Q: The target is a HIT domain-containing protein from Alteromonadaceae: MSFCLDQRLQNDTIFLTDFSLCRLLLMNDKQYPWLILVPRVANLTEMHQLDLHQVTLYNQESMAVSQFLVDCYAPETLNIAALGNIVRQLHVHHIARFTSDKAWPKPIWGLYESQPYSDREVSEIRQQCLANESIKQLLVAPK

The starting binder is a nanobody, numbered sequentially rather than by an antibody scheme: QVQLVESGGGLVQPGRSLRLSCAASGYSSGFGAMAWYRQAPGKQRELVASIDILGTARYADSVKGRFTISRDNGKNTVYLQMNSLKPEDTAVYYCNVRNSEYWGQGTQVTVSS

This is the structural model for those sequences.
């Protein structure tokens, strides 16, 4: 086993939890509610490289993360994308979007400098994440 | 079971204020985001304001600067303070929590001279 999180992802994000397949990360930019799933598979760069079992796990985990975002933020829509141009390790963004957000209606990448969360805000998000019914059902070591 | 009870509507003259309340119950893991929607006759229900788990409020352009959403987690209640009311604010107002499919009966707000 040689899965290792990309250094740029590690630097730019905050760890929330691990599912069976993916690591769940919070992008450290409070302008957008922005979660990232990283399948814990060595040398993985693209979604089509997952086998059918892994794709099934990914979809379950992505659906739970999507429901968590809807529960906590009531967004207008979600944006879900994988962008491998800079960080080649497969990572899938899940972003809650609002008609009032700074980037609307454009994709959020490349527009504004990030604004980090406070420690209190991170703690609240982690607590809500781990207690969310959809997330909780998929945790590897449920409390 | 999820229950949403809106109150505080009424008939008011333009330029006046109203404060809406919504009591929410039936969630074991917290309230998530809370929001106010409105629906005028013949129109689709539209989002008016929302407040997320971090307390960040967001508003439709048509009400920004006039309406304020707030929440009291101790009472499981979300509020909408509506100032400088206009005739176009006339609608049935509904609260929603966790972007659920549950809707209460709503509360009628009528702004007319």
């Amino acid at each position: 086993m040689s899965f290792c999180l990309d250094q740029r992802l590690q630097n730019d994000t905050i760890f929330l939890t691990d599912f069976s397949l993916c690591r769940l990360l919070l992008m450290n930019d409070k302008q957008y509610p922005w979660l990232i799933l990283v399948p814990r598979v060595a040398n993985l760069t693209e979604m089509h490289q997952l086998d059918l079992h892994q794709v099934t796990l990914y979809n379950q985990e992505s659906m739970a993360v999507s429901q968590f975002l809807v529960d906590c933020y009531a967004p207008e829509t979600l944006n879900i994308a994988a962008l491998g141009n800079i960080v080649r390790q497969l990572h899938v963004h899940h972003i809650a979007r609002f008609t009032s957000d700074k980037a609307w209606p454009k994709p959020i990448w490349g527009l504004y400098e990030s604004q980090p969360y406070s420690d209190r805000e991170v703690s609240e998000i982690r607590q809500q994440c781990l207690a969310n019914e959809s997330i909780k059902q998929l945790l590897v070591a449920p409390k | 079971q999820v229950q949403l009870v809106e109150s505080g509507g009424g008939l008011v003259q333009p330029g006046r204020s109203l404060r809406l309340s919504c009591a929410a119950s039936g969630y074991s893991s917290g309230f998530g985001a809370m929001a106010w929607y409105r629906q005028a006759p013949g129109k689709q229900r539209e989002l008016v304001a929302s407040i997320d788990i971090l307390g960040t409020a967001r508003y439709a352009d048509s009400v920004k600067g006039r309406f304020t959403i707030s929440r009291d987690n101790g009472k499981n209640t979300v509020y909408l303070q509506m100032n400088s009311l206009k005739p176009e604010d006339t609608a049935v107002y509904y609260c929603n929590v966790r972007n659920s499919e549950y809707w209460g009966q709503g509360t009628q707000v009528t702004v007319s001279s």

Where do they meet?

A: Mostly on the target's helical stretches Gln67 to Tyr73 and Glu121 to Ala131, with loop residues including Ala74, Phe98 and Tyr117. The binder's Ala33 and Ile53 form backbone-to-backbone hydrogen bonds with target Asp71 and Cys72, respectively. All structures and outcomes here are model predictions, with nothing measured. Each step makes swaps in the template, the best design so far.

Q: What does D52L+Y59E do, in CDR2?

A: Asp52 rests against target Tyr73, and Tyr59 grazes target Ser100. The pair is far inferior by the score. No reliable pose emerges, so neither the lost charge nor the added one can be singled out.

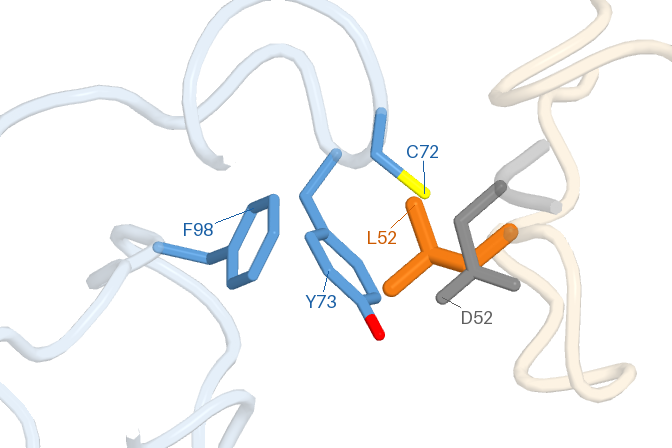
D52L near target Cys72, Tyr73 and Phe98, with the old side chain gray, the new one orange and target residues blue. Dashes in these pictures mark polar contacts in a single prediction; only those that persist from model to model count as bonds in the text.

Q: And S29F+L54P?

A: Ser29 in CDR1 skims target Ala131 and Glu133, while Leu54 in CDR2 nestles among target Tyr117, Glu121, Glu124 and Ile125. By the score this is far inferior, with no dependable pose. Proline may distort the loop, though the bulky phenylalanine could also contribute.

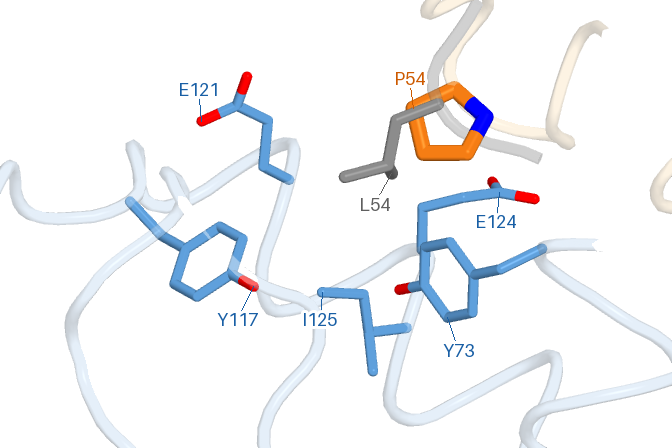
L54P laid onto the earlier pose, with target Tyr117, Glu121, Glu124 and Ile125.

Q: What about I53Y+L54F?

A: Ile53 lies against target Cys72, Tyr73 and Gln128, next to Leu54's patch. The variant scores as far inferior and cannot be placed confidently. Two aromatic rings may be too much for this space.

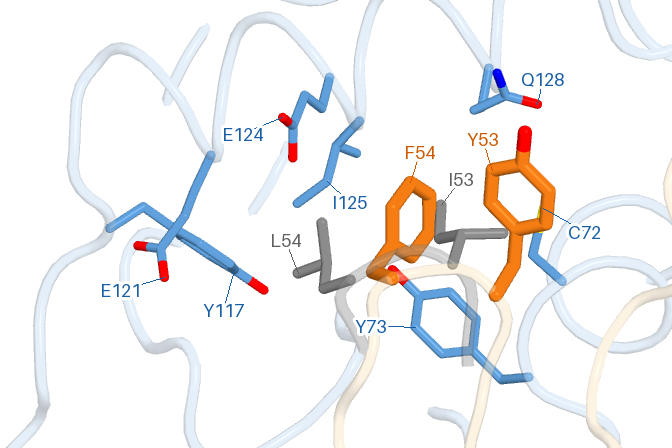
I53Y and L54F with target Cys72, Tyr73, Tyr117, Ile125 and Gln128.

Q: How does N99G+E101D fare in CDR3?

A: Asn99 contacts target Val70 and Ala74; Glu101 has no steady partner. The result is inferior by the score. Gly99 only brushes target Gln67, Val70 and Asp71, and Asp101 stays unengaged, so lost packing is a plausible cause.

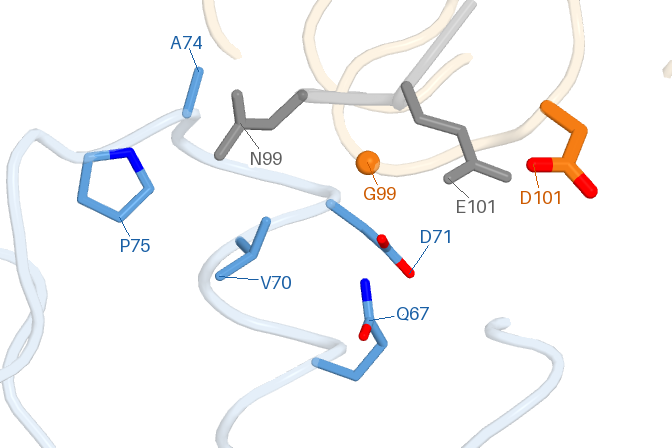
N99G and E101D with target Gln67, Val70, Asp71 and Ala74.

Q: What comes of G30R+R98Y?

A: Gly30 in CDR1 makes no lasting contact, and Arg98 in CDR3 forms a salt bridge with target Asp71. This pair is superior by the score and becomes the template. Arg30 reaches target Gln127 and Gln128, hydrogen-bonding to the former, and the binder's Phe31 gains a backbone bond to Gln128. Tyr98 trades the salt bridge for packing on target Ala74, while Ala33 loses touch with target Tyr73 and Ala74. Either swap could be responsible.

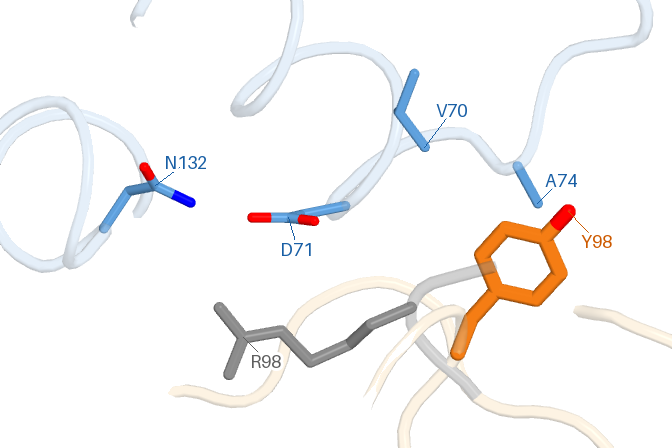
R98Y with target Val70, Asp71 and Ala74.

Q: And L54Y alone?

A: Leu54 still occupies the patch around target Tyr117 and Ile125. Tyrosine is far inferior by the score, leaving no credible pose. This single swap suggests that the patch accommodates a large polar ring poorly.

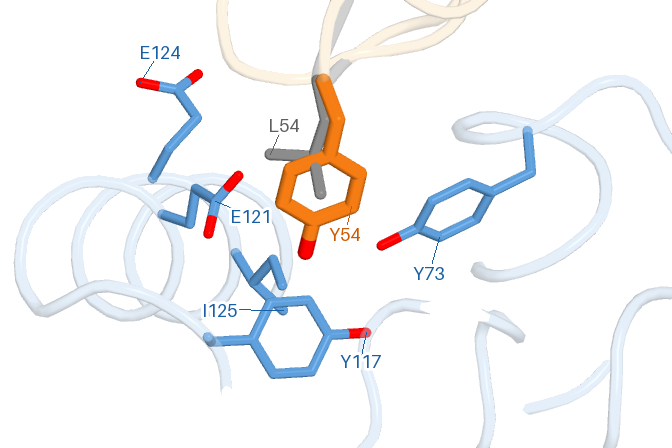
L54Y laid onto the earlier pose, with target Tyr117, Glu121, Glu124 and Ile125.

Q: What about G32H+L54M?

A: Gly32 in CDR1 lightly touches target Asp71, Cys72 and Gln128, and Leu54 sits as before. The score marks this as far inferior, and the pose is uncertain. Histidine may crowd the interface, or methionine may fit less well than leucine.

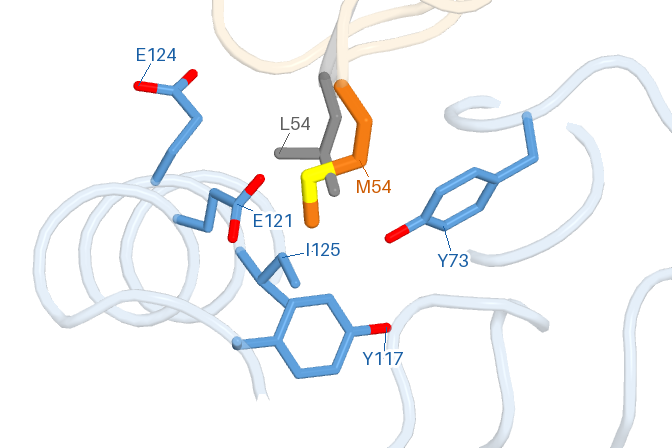
L54M laid onto the earlier pose, with target Tyr117, Glu121, Glu124 and Ile125.

Q: How does A33N+R58K do?

A: Ala33 in CDR1 bonds to target Asp71 and leans on Cys72; Arg58 in CDR2 lies against target Phe98. The combination is far inferior by the score, without a trustworthy pose. Asparagine adds bulk beside a backbone bond, and lysine lacks arginine's flat end group; either might matter.

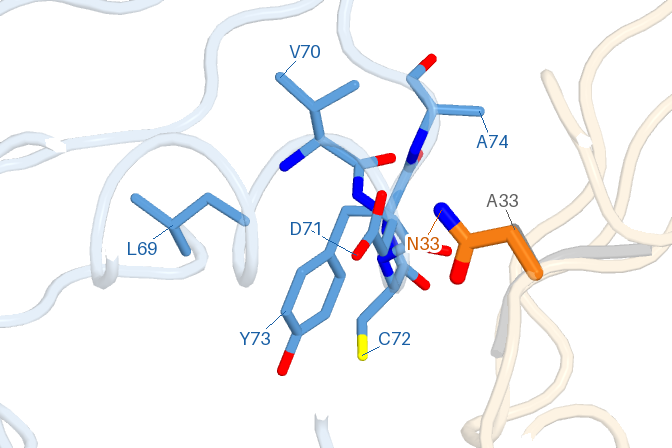
A33N laid onto the earlier pose, with target Asp71, Cys72, Tyr73 and Ala74.

Q: And F31P+G55S?

A: Phe31 in CDR1 bonds through its backbone to target Gln128, while Gly55 in CDR2 has no stable contact. By the score the pair is superior, and it is carried forward. Pro31 keeps the bond, and Ser55 finds no partner. The binder's Tyr98 adds contact with target Val70, though Arg30 loses its packing against the two glutamines. Proline may steady the loop, but its effect is not isolated.

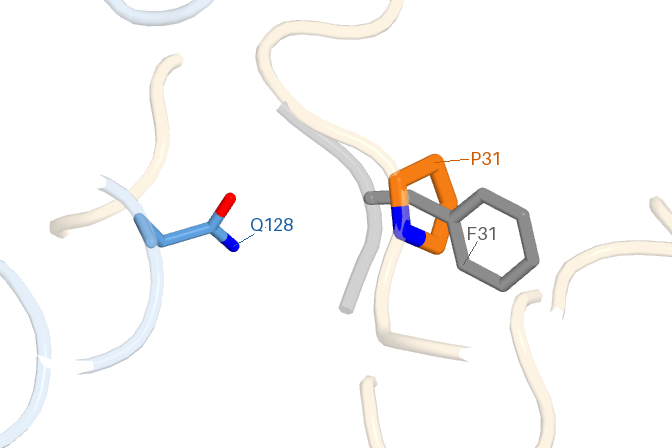
F31P beside target Gln128.

Q: What happens with S29E+A33M?

A: Ser29 grazes target Ala131, and Ala33 sits by target Asp71 and Cys72. The outcome is far inferior by the score. Glu29 settles on Ala131 and Met33 adds target Tyr73 and Ala74, yet Ile53 loses its backbone bond to Cys72, and Asn99 leaves target Val70. The longer methionine may wedge the partners apart.

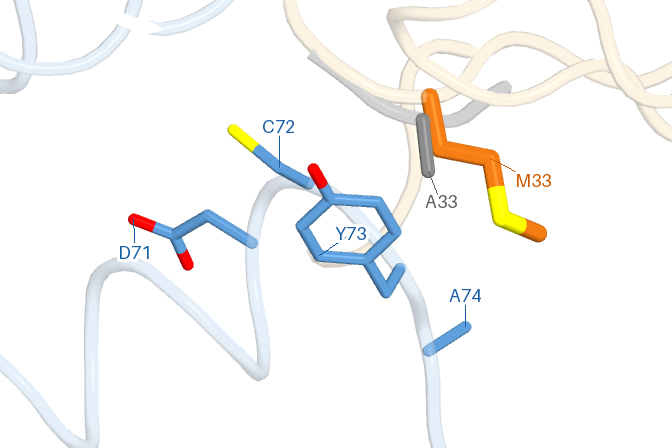
A33M with target Asp71, Cys72, Tyr73 and Ala74.

Q: What about A33D+Y98E?

A: Ala33 is bonded to target Asp71, and Tyr98 covers target Val70 and Ala74. This scores as far inferior, and no convincing pose forms. Two new negative charges near Asp71 probably repel it.

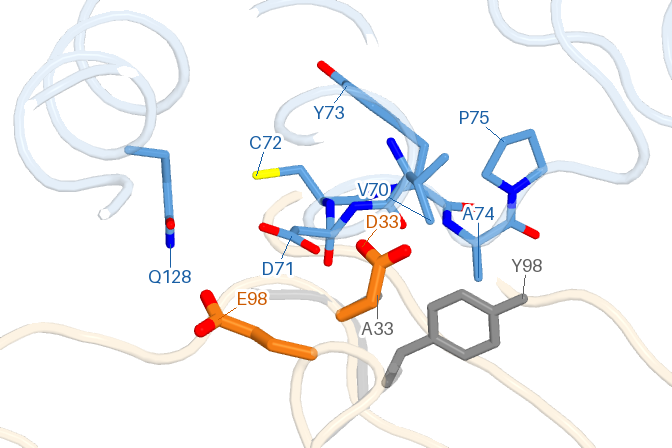
A33D and Y98E laid onto the earlier pose, with target Val70, Asp71, Cys72 and Ala74.

Q: And Y98R, restoring the starting residue?

A: It removes the ring lying on target Val70 and Ala74. Arginine is inferior by the score. The salt bridge to target Asp71 returns, but that packing goes, as does Pro31's bond to target Gln128. Tyrosine is thus preferred in this template, perhaps because covering nonpolar surface outweighs the charge pair.

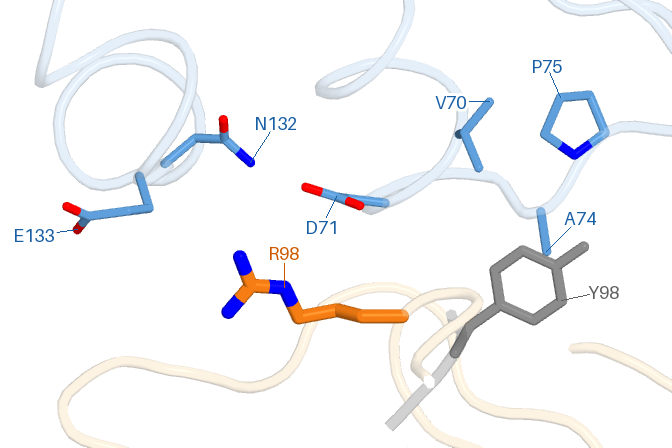
Y98R with target Val70, Asp71 and Ala74.

Q: How does P31S+R58Q fare?

A: Pro31 bonds to target Gln128, and Arg58 rests on target Phe98. The score rates the variant inferior. Gln58 keeps Phe98 and adds a hydrogen bond to target Ser100, but Ser31 hardly reaches Gln128, and Arg30 loses its bond to target Gln127. A looser CDR1 could explain this.

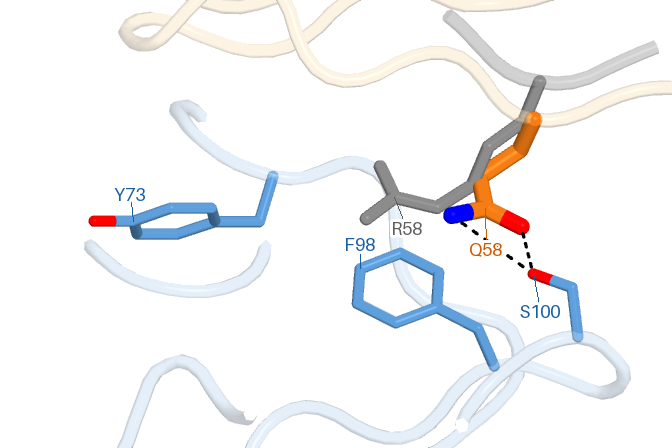
R58Q with target Tyr73, Phe98 and Ser100.

Q: What does S29G do?

A: Ser29 only skims target Ala131. The variant is about level by the score, so the template stays. Gly29 has no steady contact and Arg30's bond to target Gln127 disappears, suggesting that neither interaction is crucial.

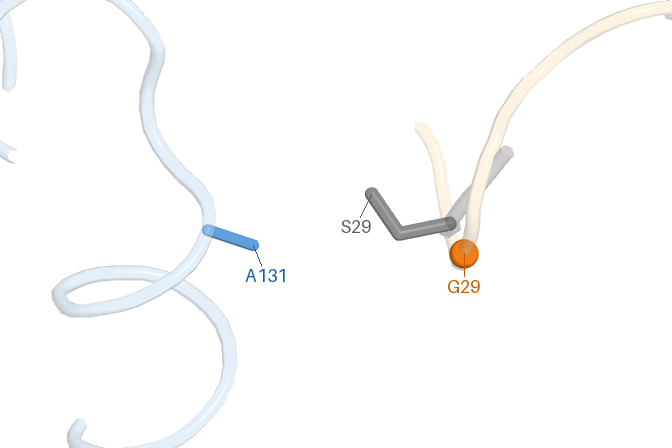
S29G beside target Ala131.

Q: And L54I+Y98K?

A: Leu54 contacts target Tyr117, Glu121, Glu124 and Ile125; Tyr98 contacts target Val70 and Ala74. Together the swaps are inferior by the score. Ile54 no longer reaches Glu124, and Lys98 exchanges Val70 for target Asp71. Both shifts may cost useful packing.

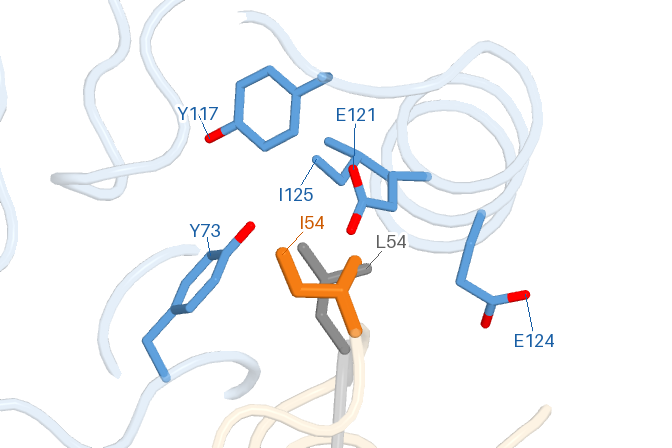
L54I with target Tyr117, Glu121, Glu124 and Ile125.

Q: What about G32S?

A: Gly32 sits just within reach of target Asp71 and Gln128. Serine proves far inferior by the score. It brushes only Asp71, Pro31 loses its bond to Gln128, and Arg30 loses both its Gln127 bond and a salt bridge it makes with target Glu124 in the template. The loop probably needs glycine's small size or backbone freedom.

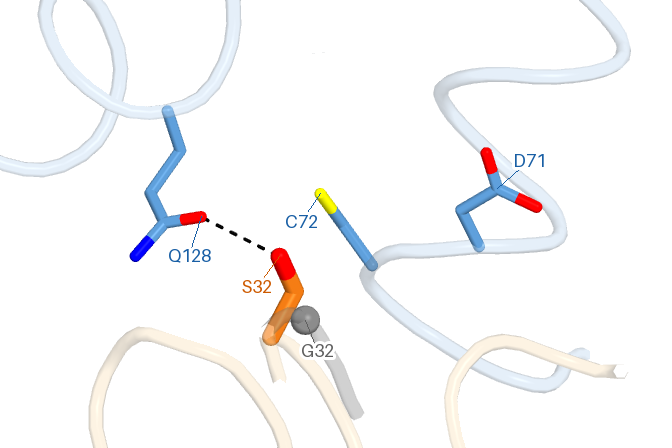
G32S with target Asp71, Cys72 and Gln128.

Q: And A57G?

A: Ala57 in CDR2 has no steady contact with the target. Glycine is superior by the score and joins the template. It has no steady contact either, so the contacts do not explain the gain.

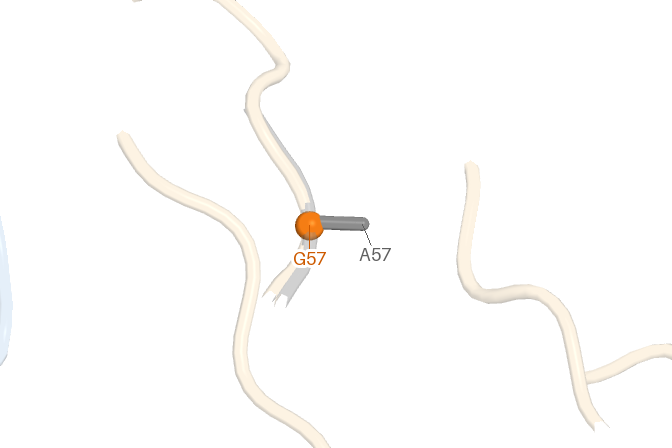
A57G, with no target residue close enough to be drawn.

Q: Which design is best overall?

A: The one carrying G30R+F31P+G55S+A57G+R98Y, far superior to the start by the score and with a confidently predicted interface: QVQLVESGGGLVQPGRSLRLSCAASGYSSRPGAMAWYRQAPGKQRELVASIDILSTGRYADSVKGRFTISRDNGKNTVYLQMNSLKPEDTAVYYCNVYNSEYWGQGTQVTVSS

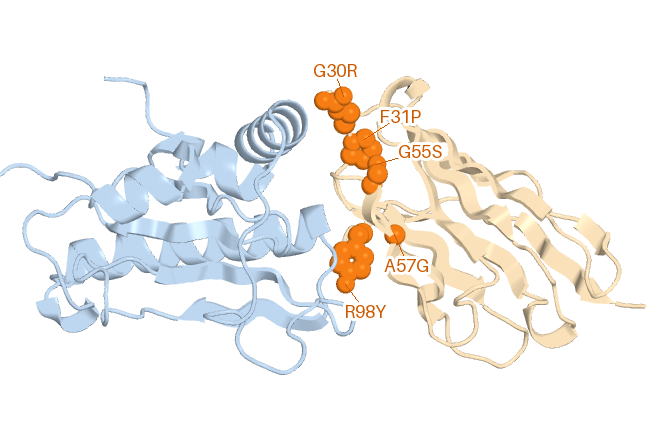
The whole final complex, target pale blue and binder pale orange, with side chains that differ from the start as orange spheres.

Q: What does this target want from a binder?

A: The predictions favor a close backbone fit, with Gly32 and a small Ala33 beside target Asp71, and Ile53 bonded to target Cys72. They favor leucine at 54 against target Tyr117 and Ile125, and tyrosine at 98 over target Val70 and Ala74.

Arg30 supplies a positive charge for target Glu124, and Pro31 a backbone bond to target Gln128. Asp52, Arg58 and Asn99 complete the contact with target Tyr73, Phe98 and Val70, respectively. None of these five was swapped alone, so their individual worth is less certain. Away from the contacts, glycine is preferred to alanine at 57.

The clearest things to avoid, by these predictions, are even a small side chain at 32, tyrosine at 54 and a return to arginine at 98. Paired swaps also warn against other replacements for Leu54, bulk at 33 and negative charge near target Asp71.